Student: Ribonuclease P protein component, from a Flavobacteriales bacterium, poses a mixed problem: a greasy patch (F23, F30, L35, I100, V102) edged by positive charge (R28, K57, K58). A binder must fill the one and answer the other. Here are the sequences.
Target: MELNYVFPKSEKLTHQKLFDVLFKTGNRAFQYPVLAIWSYADLQHDVRAQIGFSAPKKHFKKAHDRNRIKRWIRESYRTQSGDLKNTLLQKNKQIVIHFITVKNDNISFDLIQPKIKLLLNEITEQVMNAE
Starting binder, 80 residues: KKKKKDDDDDDDEEDRRLMMLVFEEMMKQFEKEYGKRYGISPSLVEKFLPFLQSLSEDQLDPALAYFQKLFQYFQRKANQ

Computed backbone of the complex, before any changes:
């Protein structure tokens, strides 16, 4: 019941409109081939940041290729987001981050992991400088 | 059937939007890294992006793929 009944139609529409606003007005950090777009948001009290992922379906026609890259981004975020989360906690702020990836012939975890680290460092600097 | 066709149209529009977002950032980074060295106008993104947005899907996909290869080539040269 829970997620399937809560998320089907209304969740899809809400996410689409949120992504439209985020993509137009959000803060950006870029480390080819990954773009991060982020904005402040109101999340549950114990959540500092929420992440999402998008990739053009034309670039990743096999679903397992897209899912594999999504897992690499989530793992890279999980292991490297500590400084960002500490900064957000100190400032009492919450953000959403959406990662967008296009096709690159050499996409691998060894490429993605350091790119995510650089992106998280850029976002952390942007949050620190927004005083 | 009808819904499947409509979903494909929505997917194509979403794909175009995602590619244009990343392409814009690639152009900004290219201009920043190579603009002074090669005399590239600081307004390259502002002039070229609307042209790309006007292309049909058949024209746009090859153009973006070509620019991606150019961008990767210059990044490799800059790292050497």
């Amino acid at each position: 019941m829970e997620l399937n009944y809560v998320f089907p139609k209304s969740e899809k529409l809400t996410h689409q409109k949120l992504f439209d606003v985020l993509f137009k007005t959000g803060n950006r950090a870029f480390q080819y081939p990954v773009l991060a777009i982020w904005s402040y948001a109101d999340l549950q009290h114990d959540v500092r940041a929420q992440i999402g992922f998008s990739a053009p379906k034309k670039h990743f026609k096999k679903a397992h290729d897209r899912n594999r890259i999504k897992r690499w981004i989530r793992e890279s975020y999980r292991t490297q987001s500590g400084d960002l989360k500490n900064t957000l906690l100190q400032k009492n702020k919450q953000i959403v981050i959406h990662f967008i990836t296009v096709k690159n012939d050499n996409i691998s975890f060894d490429l993605i992991q350091p790119k995510i680290k650089l992106l998280l460092n850029e976002i952390t600097e942007q949050v620190m400088n927004a005083e | 059937k009808k819904k499947k066709k409509d979903d494909d149209d929505d997917d194509d529009e979403e794909d175009r939007r995602l590619m244009m977002l990343v392409f814009e950032e690639m152009m900004k980074q290219f201009e920043k890294e190579y603009g002074k060295r090669y005399g590239i106008s600081p307004s390259l993104v502002e002039k070229f992006l609307p042209f790309l947005q006007s292309l049909s899907e058949d024209q746009l996909d090859p153009a973006l793929a070509y620019f991606q290869k150019l961008f990767q080539y210059f990044q490799r040269k800059a790292n050497q």

Tutor: The binder's helix 1 and helix 3 make the contacts. On helix 1, L18, L21 and V22 cover the greasy patch, while D11, D15, E24 and E25 face the lysines and R28. Helix 3 reaches Y32, K58 and K103. Every structure and outcome we discuss is a structural model's prediction: plausible, but not tested in the laboratory.

Student: Take D12N, L18A and D61N together. In helix 1, D12 only grazes the target's K58, and L18 lies against F23, S54, A55, P56 and I100. In helix 3, D61 forms a salt bridge with K58. Which direction does binding move?

Tutor: Downward, by prediction, so the parent sequence stays as it was. A18 keeps only I100, N12 touches nothing steadily, and N61 merely grazes K58. The likely reason is lost greasy contact and lost negative charge, though the three substitutions can't be separated.

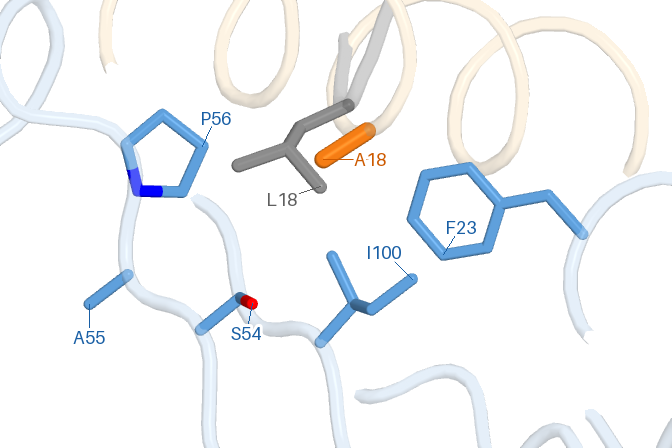
L18A in close-up, old side chain gray and new one orange, with target residues F23, S54, A55, P56 and I100 in blue. In every panel, a dashed line is a polar contact in that particular model; only those that persist from model to model count as bonds in the text.

Student: Next, D15V, M19H and Q75V. D15 rests on P56 and K57 and hydrogen-bonds to the backbone of K57 and K58; M19 covers P56 and H59; Q75, on helix 3, just reaches Y32. Keep the design or drop it?

Tutor: Drop it; predicted binding suffers badly. The model can't place this binder reliably, so no new contacts can be read. Valine can't make D15's side-chain hydrogen bonds, which may contribute, but the blame can't be divided.

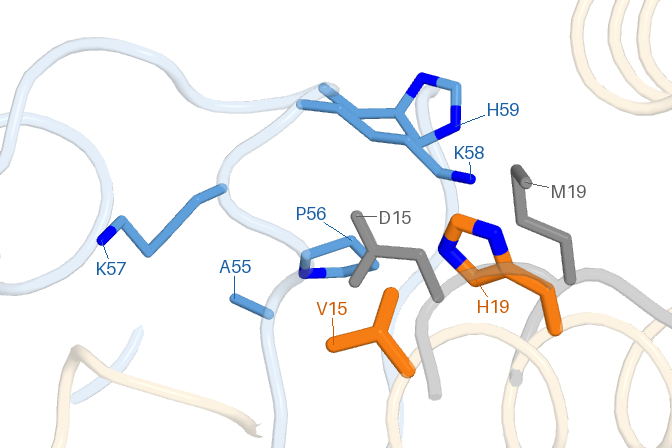
D15V and M19H beside target residues A55, P56, K57, K58 and H59.

Student: True or false: R17M, L18D and R37E together would outperform the parent sequence? R17 pairs with D20 and lies on F23, L18 has the contacts you described, and R37 touches nothing steadily.

Tutor: False; it is expected to underperform. M17 only brushes F23 and loses the charge pairing. D18 gains a hydrogen bond to S54 but keeps just I100 from the greasy contacts. Those losses probably outweigh the gain, with no telling which substitution matters most.

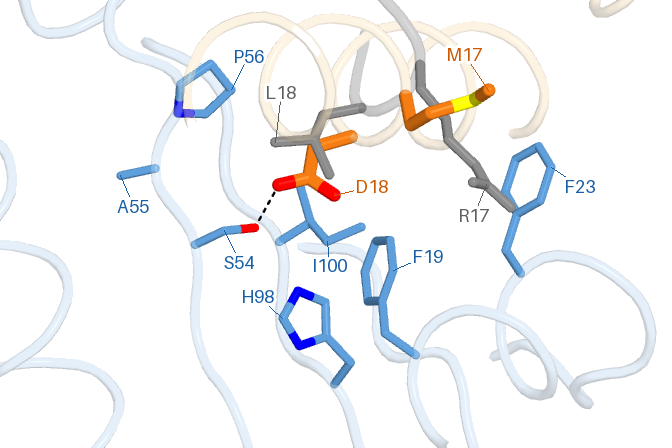
L18D and R17M beside target residues F19, F23, S54, A55, P56, H98 and I100.

Student: Now a single substitution, L64F on helix 3. L64 has no steady contact with the target. Which direction does binding move?

Tutor: Upward, in the model's estimate, and F64 is carried forward in the parent sequence. F64 now lies against H59 and V102. A larger, aromatic side chain probably reaches a surface that leucine left uncovered.

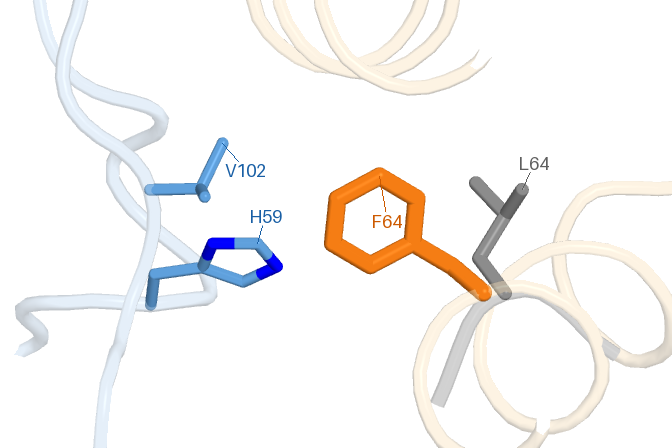
L64F beside target residues H59 and V102.

Student: On that new parent sequence, L21V, E25D and Q68I. L21 covers F23; E25 pairs with R28 and lies along F30 and L35; Q68 hydrogen-bonds to Y32 and to the backbone of K103. Keep or drop?

Tutor: Drop it; the predicted loss is large. Again the binder has no trustworthy placement, so the new contacts are unknown. All three side chains change at busy positions, and isoleucine can't replace Q68's hydrogen bonds, but no single culprit can be named.

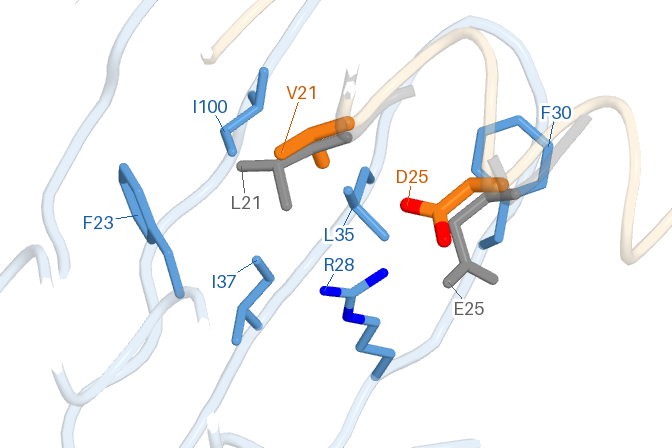
E25D and L21V, laid onto the earlier design's pose, beside target residues F23, R28, F30, L35, I37 and I100.

Student: True or false: D11Q, L18S and E57W would outperform the parent sequence? D11 and E57 form salt bridges with K57 and K58, and L18 still covers its greasy neighbors.

Tutor: False; it would underperform, according to the prediction. Q11 still touches K57 but without the charge pairing, S18 keeps only I100, and W57 lies on P56 and K58. D15 also loses its contacts with K57 and K58. Trading charge and greasy surface away likely costs more than the tryptophan returns.

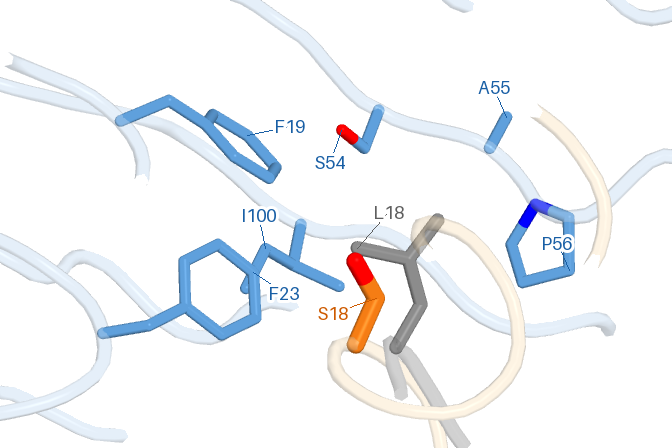
L18S beside target residues F19, F23, S54, A55, P56 and I100.

Student: What about M19I, D61N and Q72E? M19 lies on P56 and H59, D61 pairs with K58, and Q72, on helix 3, rests on Y32. Which direction?

Tutor: Upward, as modelled, and all three join the parent sequence. I19 keeps both of M19's contacts, and E72 adds a hydrogen bond to Y32. N61 only grazes K58, but D12 now pairs with K58 and K69 with the target's D105. Those new pairings may offset the lost one; which substitution helps is unresolved.

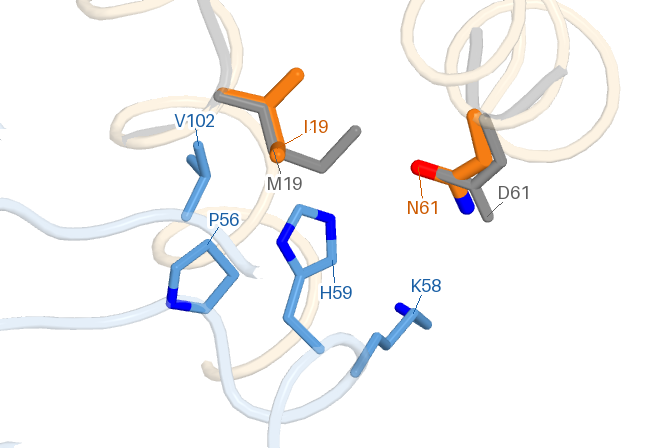
M19I and D61N beside target residues P56, K58, H59 and V102.

Student: Then S41T, P50A and Q75M. S41 sits in a loop and P50 in helix 2, both without steady target contact; Q75 grazes Y32. Keep or drop?

Tutor: Keep it; binding is predicted to improve, and all three are carried forward. Yet none of the new residues holds a steady contact, so the interface doesn't explain the gain. Alanine suits a helix better than proline does, so a steadier binder is one possibility, no more.

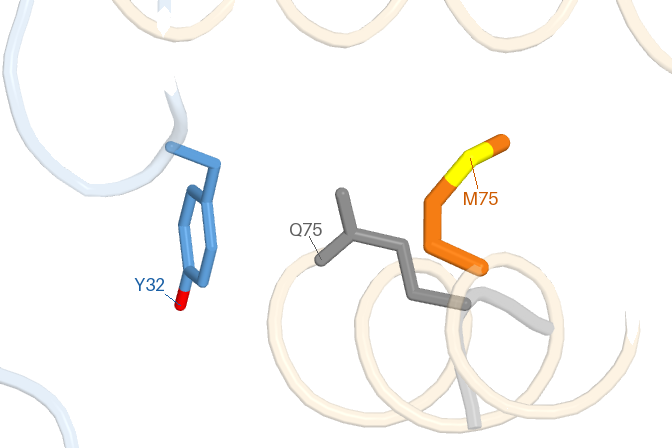
Q75M beside target residue Y32.

Student: True or false: L18D, Y34F and F74H would outperform this parent sequence? L18 covers F23, S54, A55, P56 and I100, while Y34 and F74 touch nothing steadily.

Tutor: False; the two are predicted to tie, so the parent sequence stands. D18 hydrogen-bonds to S54 and keeps P56 and I100. R17 loses its pairing with D20, while L21 reaches I37 and Q68 rests on Y32. The polar gain plausibly balances the greasy loss.

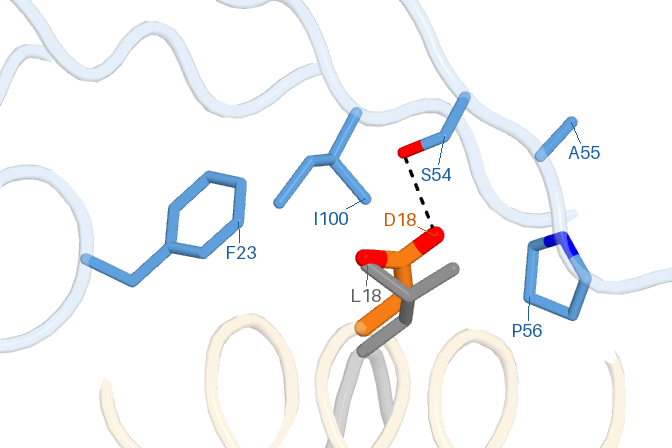
L18D, from the design with Y34F and F74H, beside target residues F23, S54, A55, P56 and I100.

Student: And L18D alone, replacing the same leucine contacts: which direction?

Tutor: Nowhere; predicted binding stays flat. D18 again has S54, P56 and I100, and R17 again loses D20. This isolates the substitution: aspartate is tolerated here, presumably because S54 gives it a polar partner.

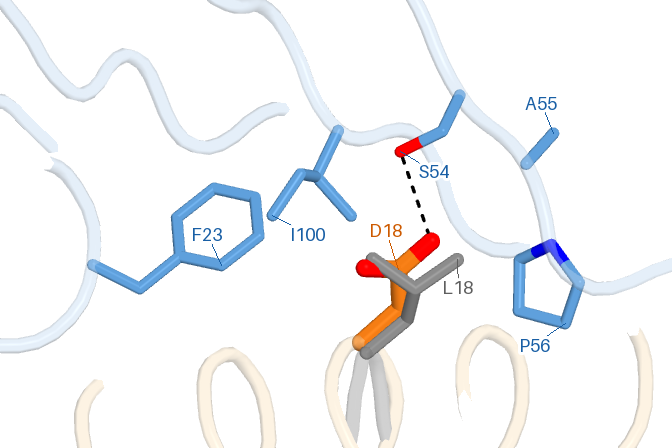
L18D alone beside target residues F23, S54, A55, P56 and I100.

Student: D7K, Q53K and E57V come next. D7 and Q53 have no steady contact, and E57 now barely reaches K58. Keep or drop?

Tutor: Either way; the model sees no real shift, and the parent sequence is unchanged. V57 lies on K58, D58 now pairs with K58, and N61 hydrogen-bonds to H59. E57 was contributing little, which probably explains why losing its charge is harmless here.

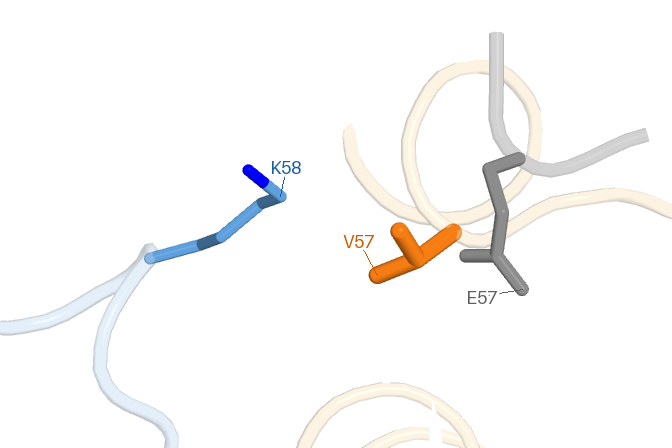
E57V beside target residue K58.

Student: True or false: L18E, L21I and E25Y would outperform the parent sequence? L18 and L21 both cover F23, and E25 pairs with R28 while touching F30 and L35.

Tutor: False; it is predicted to fall far short. The binder's placement is too uncertain to read contacts from. Tyrosine can't supply E25's negative charge to R28, a plausible part of the loss, but the substitutions come as a set.

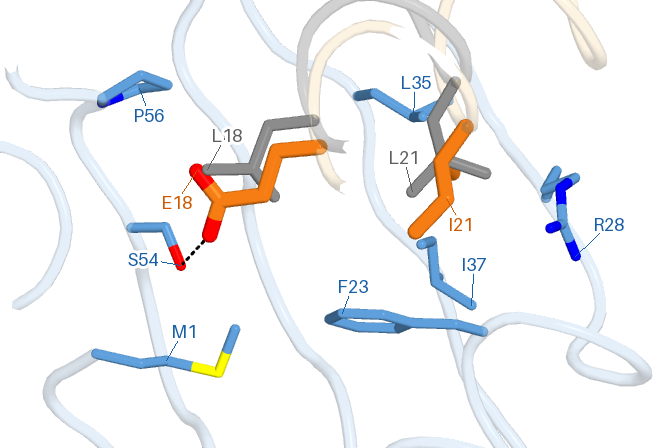
L18E and L21I beside target residues M1, F23, R28, L35, I37, S54 and P56.

Student: R17M alone, then. R17 pairs with D20, hydrogen-bonds to its backbone and lies on F23. Which direction?

Tutor: Nowhere; the computed binding is level. M17 keeps F23 and gives up D20. The greasy contact seems enough to make up for the lost polar ones.

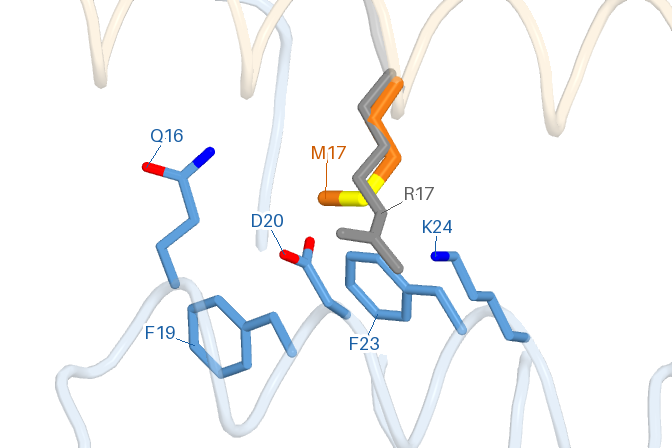
R17M beside target residues Q16, F19, D20, F23 and K24.

Student: Now bulk: R17F, L21W and V22F. R17 has the contacts just described, L21 covers F23, and V22 touches F30, L35 and V102. Keep or drop?

Tutor: Drop it; binding is predicted to be far weaker. Curiously, contacts multiply: W21 reaches F19, L22, F23, I37 and I100, and F22 spreads from F30 to V102. F17 touches only Q16, and K69 loses D105. Perhaps so much added bulk crowds the site; the contact list alone doesn't show it.

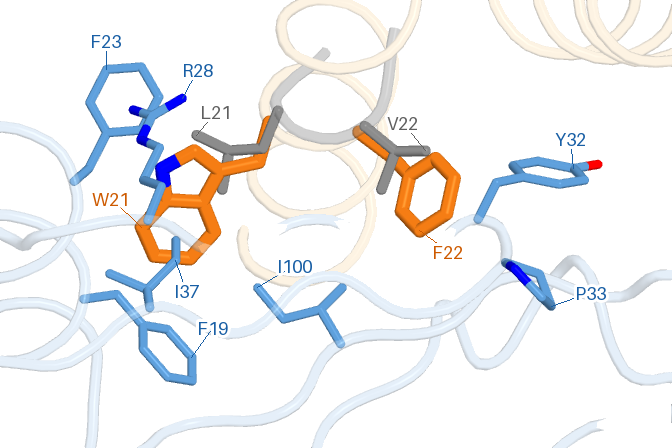
V22F and L21W beside target residues F19, F23, R28, Y32, P33, I37 and I100.

Student: True or false: D11Y, V22M and Q68D would outperform the parent sequence? D11 pairs with K57, V22 covers F30, L35 and V102, and Q68 hydrogen-bonds to Y32 and K103's backbone.

Tutor: False; it should underperform, by the model's reckoning. Y11 touches K57 without pairing, and M22 trades L35 for I100 and T101. D68 pairs with K103 and keeps Y32, but lies near the target's D105. That like-charge clash may hurt, though the substitutions aren't separated.

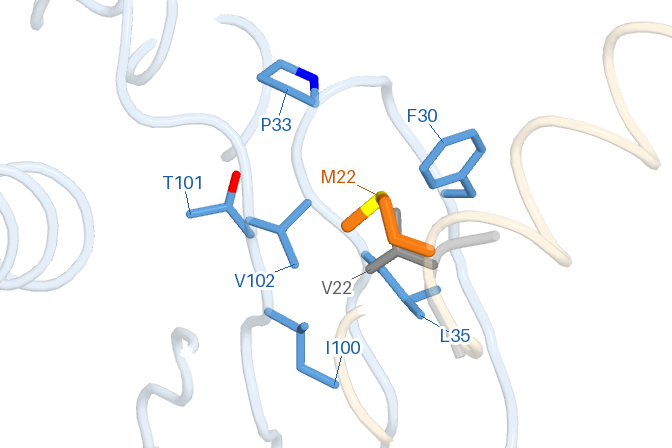
V22M beside target residues F30, P33, L35, I100, T101 and V102.

Student: L18I, E57W and F71L: L18 has its five contacts, E57 grazes K58, and F71, on helix 3, lies on Y32. Which direction?

Tutor: Downward, the prediction says, and the parent sequence holds. I18 keeps only A55 and P56, W57 lies on K58, and L71 loses Y32 altogether. Less greasy and aromatic contact is the likely reason, shared among the three in unknown proportion.

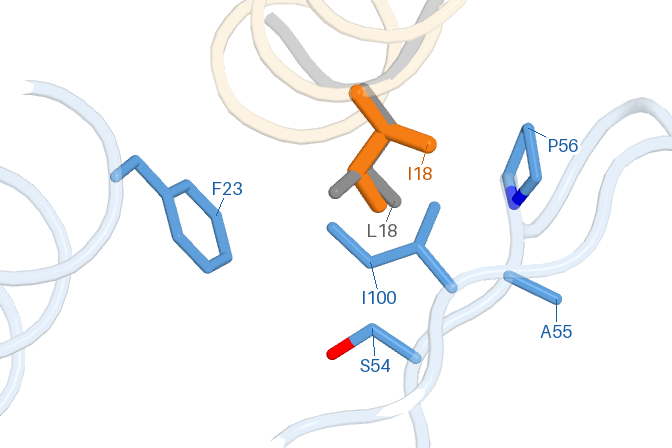
L18I beside target residues F23, S54, A55, P56 and I100.

Student: So which design finishes best?

Tutor: The one carrying L64F, M19I, D61N, Q72E, S41T, P50A and Q75M. It is predicted to bind far better than the starting sequence.
Best design: KKKKKDDDDDDDEEDRRLIMLVFEEMMKQFEKEYGKRYGITPSLVEKFLAFLQSLSEDQLNPAFAYFQKLFEYFMRKANQ

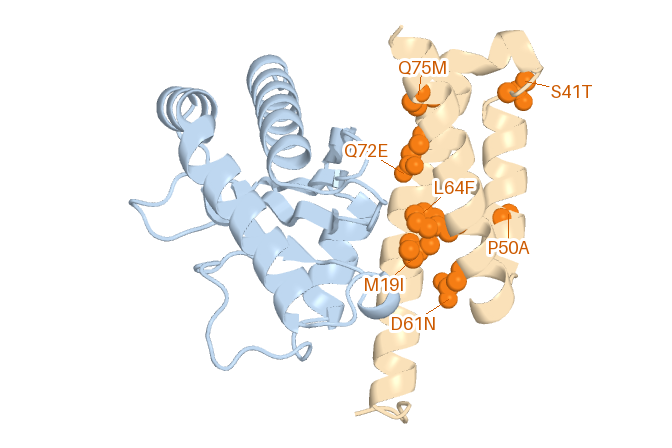
The whole complex, target pale blue and binder pale orange, with side chains that differ from the start as orange spheres.

Student: What does this target want from a binder, then?

Tutor: The predictions favor a helix 1 with two characters. Its greasy side should keep L21 and V22 over F23, F30 and L35: every design that changes either one fares worse, though always alongside other substitutions. Its acidic residues should face the positive rim, with D11 and D15 at K57 and K58, and E24 and E25 at R28. Losses at D11, D15 and E25 also come only in groups, and E24 is never varied.

Some positions are forgiving. L18 makes many contacts, yet aspartate ties there; alanine, serine, glutamate and isoleucine appear only in losing groups. R17 can become methionine at no predicted cost. At 19, isoleucine keeps the contacts with P56 and H59.

On helix 3, F64 is the clearest lesson, because it improves the prediction alone: an aromatic side chain suits H59 and V102. Y32 seems to want F71 beside it and polar partners at Q68 and E72, though that evidence is grouped too.

Avoid stripping acids from the lysine-facing side, placing an acid near D105, or adding several bulky aromatics to helix 1 at once. More contacts don't guarantee better predicted binding.